The starting design is a 64-residue, three-helix minibinder that sits with its first two helices against a thioredoxin domain-containing protein from Pseudomonadota.

Target sequence: MVKRLGLLVLLAAGLSACNADFGSVGGGGVFLEGKQAPSVKTKTLADVGGDMSKITSYRYPDPRMYQISFDDALKKHKPIVLEFATPGHCTQCDQQLQMLKAMMDKYPQVQFLHMDQYYNPEAYDAFQVRGEPWTFVIDATGVVKEVYPGRMLYQEIDPVLADVTSVKKSKPKAEPKQKQGSDGGVKQNG

Starting design: GKKTYEDFIKQYKSFLKWFKKNYPEKNYEKFHPESRKILFEYEDSPDFPKIYKKLKEYIKAYAQ

Structure prediction before any mutation:
């Protein structure tokens, strides 16, 4: 018998108790900033046989946002933009997804993932999402760097993405043979 | 311009950090998403003094 029950009780009671509002357990996903992102499995195009209608209700989704499950994206050790948005009655969700789509070309090393509440409710639960659109920026180590609960401005997220993808300290020039020689294994760059 | 908008976002982020530090979690949990609605009312013509004035009014509501 595992002690998971004790952990659950502790989480509920502990988060609620000390508080000031110690009894308030778990402010929603806005309190994930600075913490490790919860690992959760999410649907991919492969899981649904290429049928986008089985992973989002968005009429014109970008397939690039559904190529990898969130738990697997964390293991890639690359930054993630995780977007919770269910277009339809959410005009700002559609506009938010359009903005993110345009940003994907600028940040090819960032993993942009889209969660639709009808098809990935477990991710909404894990991130305690209380409204839409909500955006999480997660760095390569899996830490939530920013939470945007509501429509996000380009000028807010762009410098954050530049920072989490920056190679400020090891801006080597490239790998062209110039320094080659030897292998300078790019691994040290990082 | 763009530079003014970047300064505005920086001030807004500092304001959120200050709020999170100084108010109970339940207040911040409601304030953060609501403040973003105010922020976006001025998307086409950002005016941080006006937005900041509205944010301060929200603090009064959430700090009571």
């Amino acid at each position: 018998m595992v002690k998971r029950l004790g952990l659950l009780v502790l989480l509920a009671a502990g988060l609620s108790a000390c508080n000031a509002d110690f009894g308030s357990v778990g402010g929603g996903g806005v309190f994930l900033e600075g913490k490790q992102a919860p690992s959760v499995k999410t649907k991919t195009l492969a899981d649904v046989g290429g049928d986008m209608s089985k992973i989002t209700s968005y009429r014109y989704p970008d397939p690039r946002m559904y190529q990898i499950s969130f738990d697997d994206a964390l293991k890639k050790h690359k930054p993630i933009v995780l977007e919770f948005a269910t277009p339809g009655h959410c005009t700002q969700c559609d506009q938010q997804l359009q903005m993110l789509k345009a940003m994907m070309d600028k940040y090819p090393q960032v993993q942009f993932l889209h969660m639709d509440q009808y098809y990935n409710p477990e991710a909404y639960d894990a991130f305690q999402v209380r409204g839409e659109p909500w955006t999480f920026v997660i760095d390569a180590t899996g830490v939530v760097k920013e939470v945007y609960p509501g429509r996000m401005l380009y000028q807010e997220i762009d410098p954050v993405l530049a920072d989490v993808t920056s190679v400020k300290k090891s801006k080597p020039k490239a790998e062209p043979k110039q320094k080659q020689g030897s292998d300078g294994g790019v691994k040290q760059n990082g | 311009g763009k530079k003014t908008y970047e300064d505005f976002i920086k001030q807004y982020k500092s304001f959120l950090k200050w709020f999170k530090k100084n108010y109970p979690e339940k207040n911040y949990e409601k304030f953060h998403p609501e403040s973003r609605k105010i922020l976006f009312e001025y998307e086409d013509s950002p005016d941080f003094p006006k937005i900041y004035k509205k944010l301060k009014e929200y603090i009064k509501a959430y700090a009571q």

Every structure and binding outcome here comes from prediction, not measurement.

On binder helix 1, Tyr5 rests on the target's Leu153 and Gln155, and Ile9 on Glu156, while Lys13 and Lys20 form salt bridges to the target's Glu146 and Glu33. Helix 2 runs from Tyr28, against the target's Val30 and Phe31, past Pro149 of the target to the binder's Phe40.

Each mutant is made from the best design so far, the incumbent, and compared with it. Changes are carried forward only when predicted binding improves.

## Phe40Asn

True or false: Phe40Asn strengthens predicted binding. True, it improves, and this mutant becomes the incumbent. The phenylalanine lies against the target's Arg151, Met152 and Leu153, whereas asparagine hydrogen-bonds to the Arg151 backbone. The binder shifts, and its Leu39 leaves the target's Leu153. In this setting, the new bond may outweigh the lost packing.

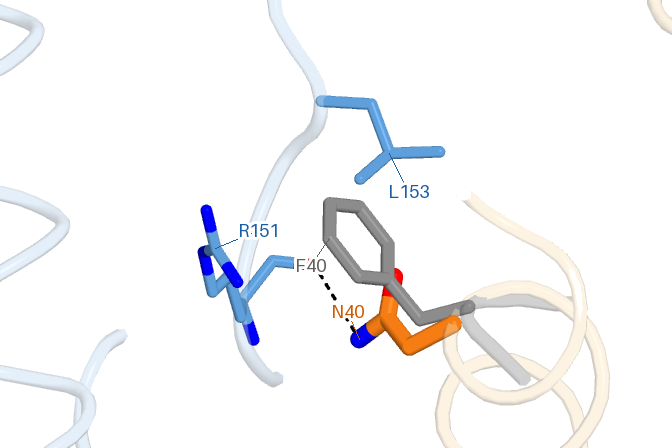
Phe40Asn, with the old side chain gray, the new one orange and the target's Arg151 and Leu153 blue. In every panel, a dashed line is a polar contact in that particular model; the discussion ignores those that don't recur across predictions.

## Ile9Val

If we make Ile9Val, do we lose affinity? Yes, predicted affinity falls. Ile9 reaches from helix 1 to the target's Glu156. Valine is one carbon smaller and may reach less well, though the mutant cannot be placed reliably enough to tell.

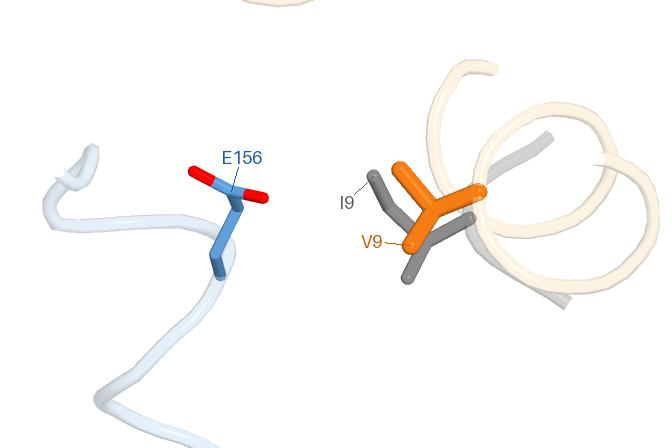
Ile9Val on the incumbent's pose, with the target's Glu156.

## Arg36Phe

Would Arg36Phe bind better or worse than the incumbent? Far worse, by prediction. From helix 2, Arg36 lies on the target's Tyr148 and Pro149, hydrogen-bonds to the Arg151 backbone and forms a salt bridge with Glu156. The mutant's pose is uncertain, but a phenyl ring can make neither polar interaction, which probably explains the drop.

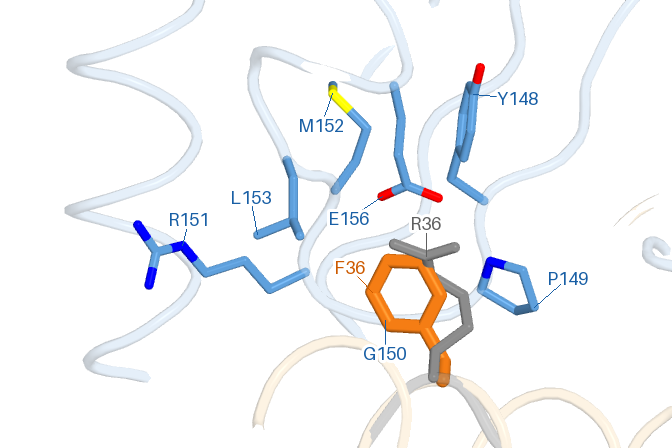
Arg36Phe overlaid near the target's Tyr148, Pro149, Arg151 and Glu156.

## Lys17Asp + Tyr28Phe

If Lys17Asp + Tyr28Phe were made, would the binder lose grip? Yes, its modelled grip would loosen. Position 17 on helix 1 has no lasting target contact before or after, and either ring at position 28 meets the target's Val30 and Phe31. The pose moves, but these contacts do not explain the loss or single out either change.

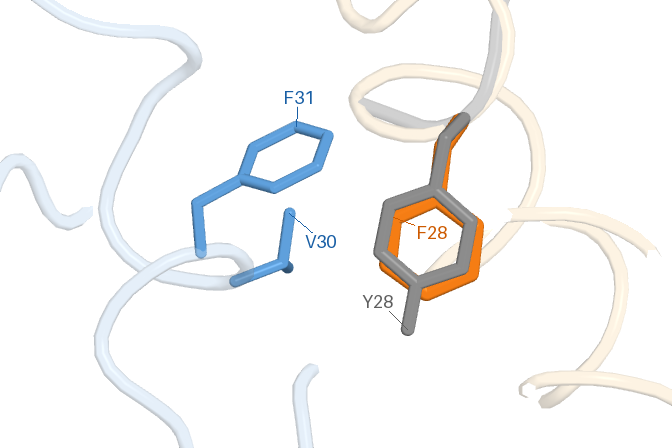
Tyr28Phe with the target's Val30 and Phe31.

## His32Tyr

Does His32Tyr represent an improvement in binding? No, a large predicted regression. His32 on helix 2 nestles against the target's Val30 and Pro149. Tyrosine's larger ring may not fit there, although no dependable pose is available to show it.

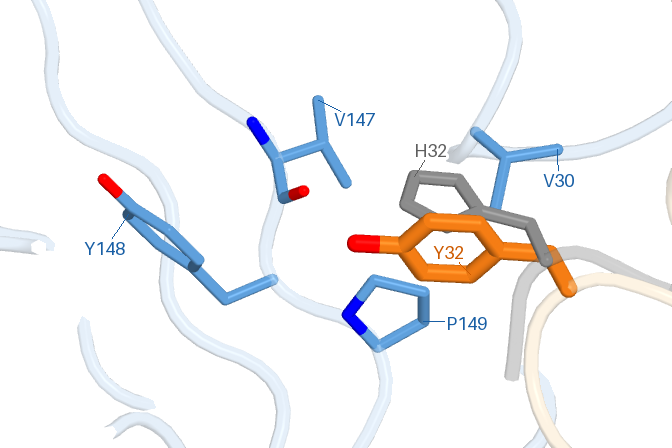
His32Tyr overlaid near the target's Val30, Val147, Tyr148 and Pro149.

## Ile9Val + Lys13His

True or false: Ile9Val + Lys13His strengthens binding. False; computed binding gets much weaker. In the incumbent, Ile9 touches the target's Glu156 and Lys13 pairs with its Glu146; the mutant's contacts are unresolved. The drop exceeds that of Ile9Val alone, suggesting that the shorter, mostly neutral histidine replaces lysine poorly.

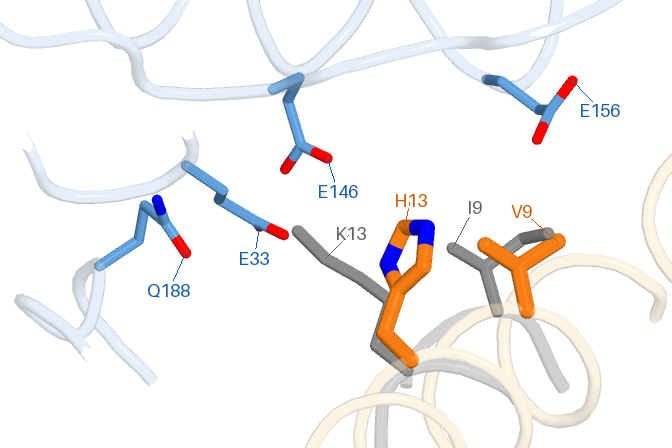
Ile9Val + Lys13His overlaid with the target's Glu33, Glu146 and Glu156.

## Tyr5Ala + Glu25Pro

Do we lose affinity with Tyr5Ala + Glu25Pro? Yes, predicted affinity falls sharply. The incumbent's Tyr5 covers the target's Gln155 and Glu156, and its loop residue Glu25 touches the target's Phe31. The mutant finds no clear placement. Alanine removes a ring and proline restricts the loop, so either could be responsible.

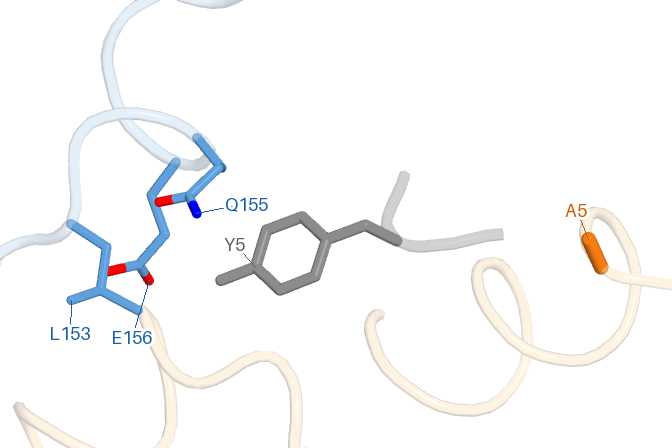
Tyr5Ala overlaid near the target's Leu153, Gln155 and Glu156.

## Tyr28Leu

Would Tyr28Leu bind better or worse than the incumbent? Much worse, the prediction says. Tyr28 lies on the target's hydrophobic Val30 and Phe31, and with leucine the pose becomes doubtful. Leucine is hydrophobic too, so this patch may prefer a broad, flat ring.

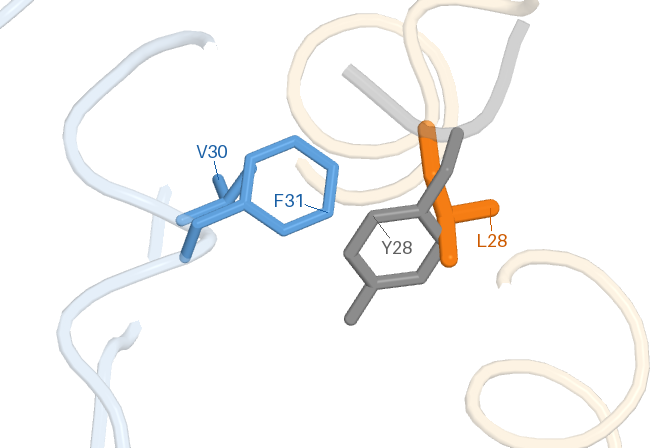
Tyr28Leu overlaid beside the target's Val30 and Phe31.

## Asn40Gln + Glu43Phe

Would Asn40Gln + Glu43Phe lose grip on the target? Yes, its expected grip would loosen greatly. The binder's Asn40 bonds to the backbone of target Arg151, while its loop residue Glu43 pairs with that arginine's charge and touches Leu153. Glutamine may overshoot the hydrogen bond, and phenylalanine cannot form a salt bridge. With two changes and no trustworthy pose, the cause stays open.

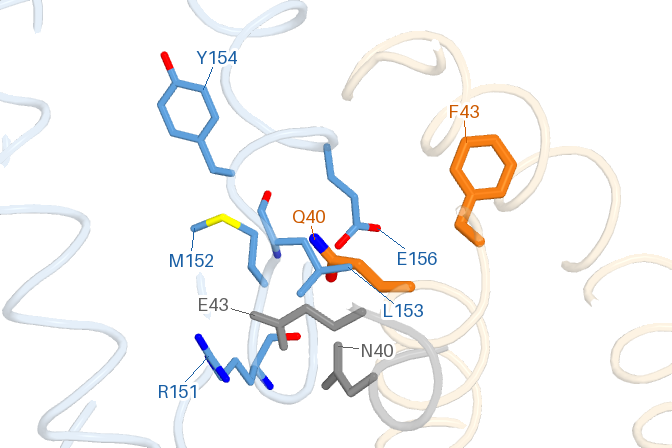
Asn40Gln + Glu43Phe overlaid near the target's Arg151, Met152 and Leu153.

## His32Lys

Is His32Lys an improvement? No, it is a large setback in predicted binding. Histidine's contacts with the target's Val30 and Pro149 give way to an uncertain pose. Since both flexible lysine and bulky tyrosine fare badly, a compact ring seems to suit this spot.

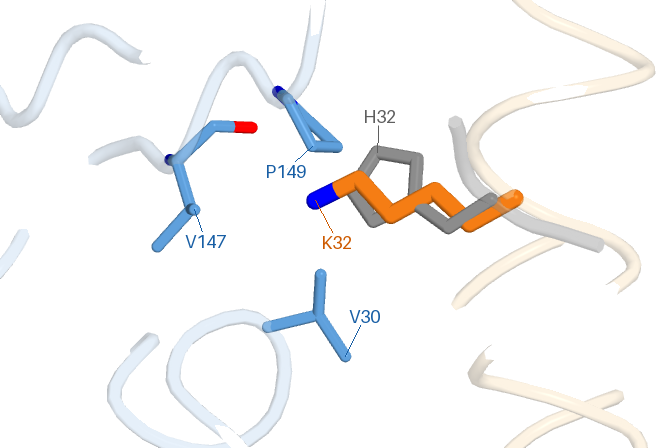
His32Lys overlaid near the target's Val30, Val147 and Pro149.

## Glu29Ile

True or false: Glu29Ile strengthens binding. False; predicted binding gets weaker. On the incumbent's helix 2, Glu29 touches the target's Gly27 and Val30 and forms a salt bridge with Arg130. Isoleucine's contacts are unknown, but the missing negative charge is a plausible cause.

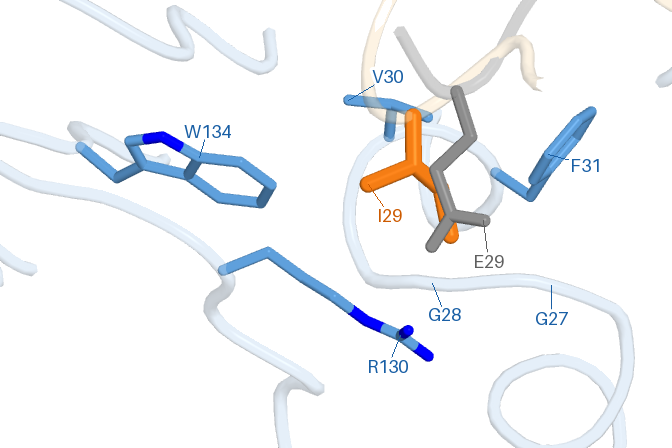
Glu29Ile overlaid near the target's Gly27, Val30 and Arg130.

## Arg36Asn

If we make Arg36Asn, do we lose affinity? Yes, computed affinity falls steeply. The binder's arginine spans the target's Tyr148, Pro149, Arg151 and Glu156, whereas the mutant has no well-defined position. Asparagine can hydrogen-bond but is short and uncharged, so polarity alone appears insufficient.

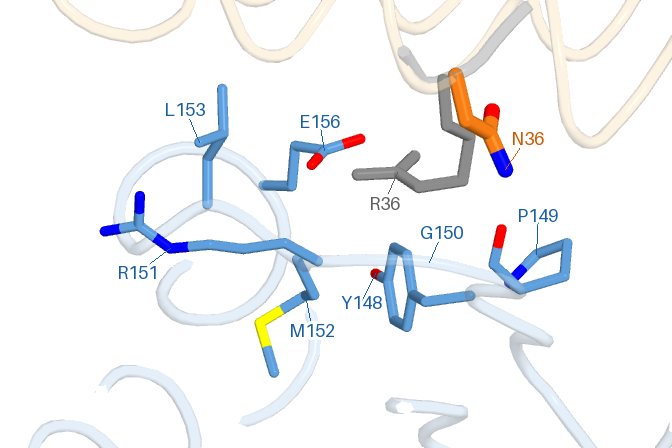
Arg36Asn overlaid near the target's Tyr148, Pro149, Arg151 and Glu156.

## Pro33Leu + Glu43Asp

Would Pro33Leu + Glu43Asp bind better or worse than the incumbent? It is predicted to bind far worse. Pro33 on helix 2 touches the target's Pro149, and the binder's Glu43 engages target Arg151 and Leu153. Aspartate keeps the charge with less reach, and leucine adds bulk. Either might disturb the fit, but the mutant's placement is too uncertain to say.

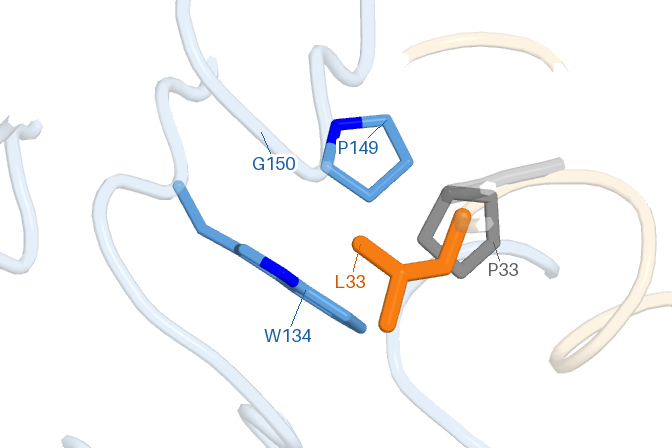
Pro33Leu overlaid near the target's Trp134, Pro149 and Gly150.

## Pro33Ile

If Pro33Ile were made, would the binder lose grip? No, its modelled grip would tighten, and the change joins Asn40 in the incumbent. Isoleucine keeps proline's contact with the target's Pro149 and adds Trp134. The binder resettles, bringing its Arg36 against the target's Gly150. Extra hydrophobic contact probably helps; the earlier leucine differs in shape and comes with a second change.

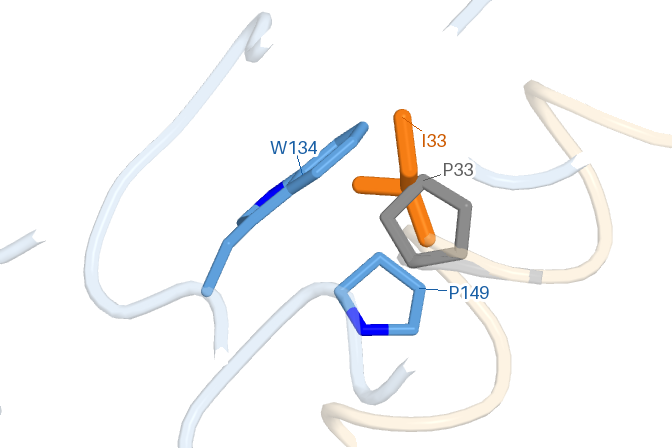
Pro33Ile with the target's Trp134 and Pro149.

## Arg36Leu + Ala61Val

Does Arg36Leu + Ala61Val improve binding? No, the prediction is a large regression. The incumbent's Arg36 lies along the target's Tyr148, Pro149 and Gly150 and pairs with Glu156, while Ala61 on helix 3 has no regular target contact. No reliable pose emerges. Losing arginine is the likelier cause, though this pair does not isolate it.

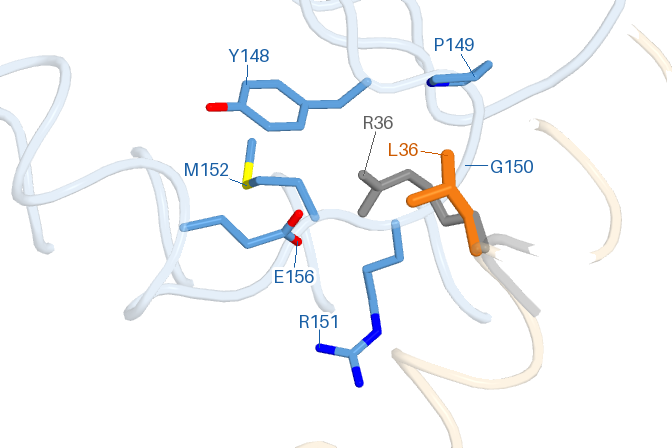
Arg36Leu overlaid near the target's Tyr148, Pro149, Gly150 and Glu156.

## Arg36Tyr

True or false: Arg36Tyr strengthens binding. False; predicted binding gets far weaker. Tyrosine offers a ring and a hydroxyl, but cannot replace the salt bridge to the target's Glu156. Its own contacts are unresolved, yet every replacement tried here points to a need for arginine's reach and charge.

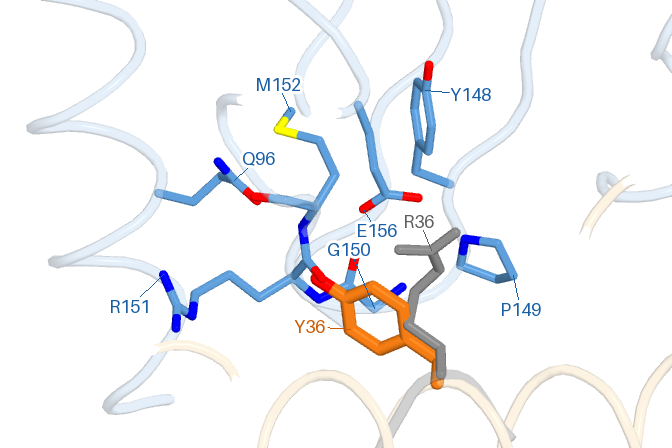
Arg36Tyr overlaid near the target's Tyr148, Pro149, Gly150 and Glu156.

## Asn40Phe + Ala63Lys

If we make Asn40Phe + Ala63Lys, do we lose affinity? No, predicted affinity rises greatly, and both changes are kept. At position 40, a hydrogen bond to the target's Arg151 backbone gives way to a ring against Arg151 and Leu153. On helix 3, Lys63 reaches the target's Phe31, where alanine has no steady contact.

The binder also repositions. Its Glu29 gains the target's Trp134, its Arg36 bonds to the Pro149 backbone, and its Leu39 meets Glu156. On helix 1, Tyr5, Ile9 and Lys13 let go of the target's Gln155, Glu156 and Glu146, respectively. Neither change can be credited alone. Asparagine beats phenylalanine in the starting design, so the preference at position 40 may depend on the rest of the binder.

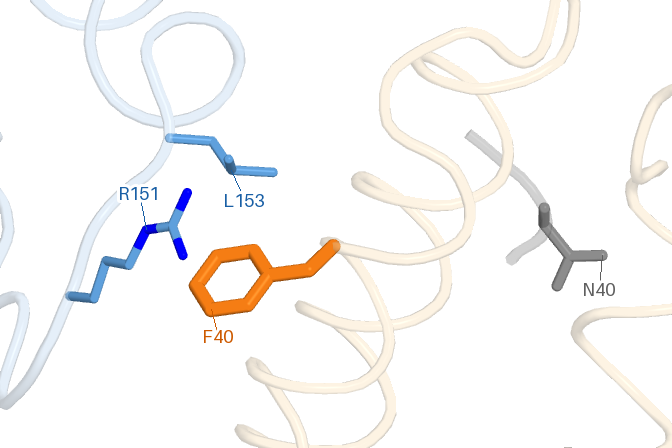
Asn40Phe with the target's Arg151 and Leu153.

## What this target wants

The best design overall: GKKTYEDFIKQYKSFLKWFKKNYPEKNYEKFHIESRKILFEYEDSPDFPKIYKKLKEYIKAYKQ

With Phe40 restored, it differs from the start by Pro33Ile + Ala63Lys. It is predicted to bind far better, with a confidently modelled interface.

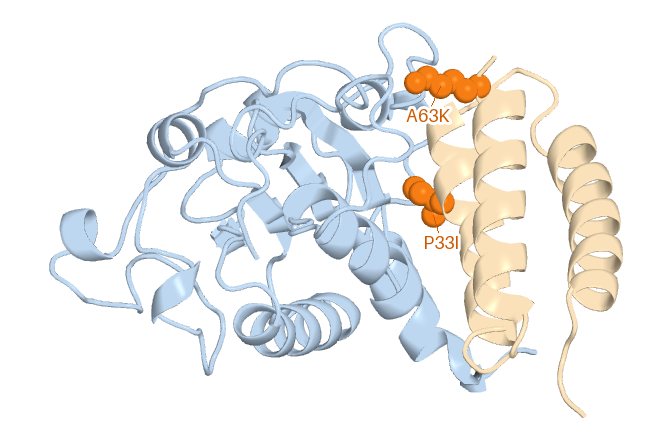
The final complex, with the target pale blue, the binder pale orange and the Pro33Ile + Ala63Lys side chains as orange spheres.

The predictions favor an interface carried by helix 2. The clearest preference is for arginine at binder position 36, which bonds to the backbone of the target's Pro149 and Arg151 and pairs with Glu156. They also favor tyrosine at 28 against the target's Val30 and Phe31, glutamate at 29 opposite its Arg130, and isoleucine at 33 on its Pro149. A compact histidine at 32 shares that proline and bonds to the target's Val147 backbone. Position 40 accepts phenylalanine or asparagine, depending on context.

In the best design, binder Glu43 and Phe48 both meet the target's Leu153 and Gln155. Further along helix 3, Tyr52 hydrogen-bonds to the target's Tyr148, Lys56 pairs with its Glu146, and Lys63 lies on its Phe31. None of these supporting positions is tested alone.

The predictions argue against removing the charge at 29 or 36, putting a larger ring or a long cationic chain at 32, or trading the aromatic ring at 28 for leucine.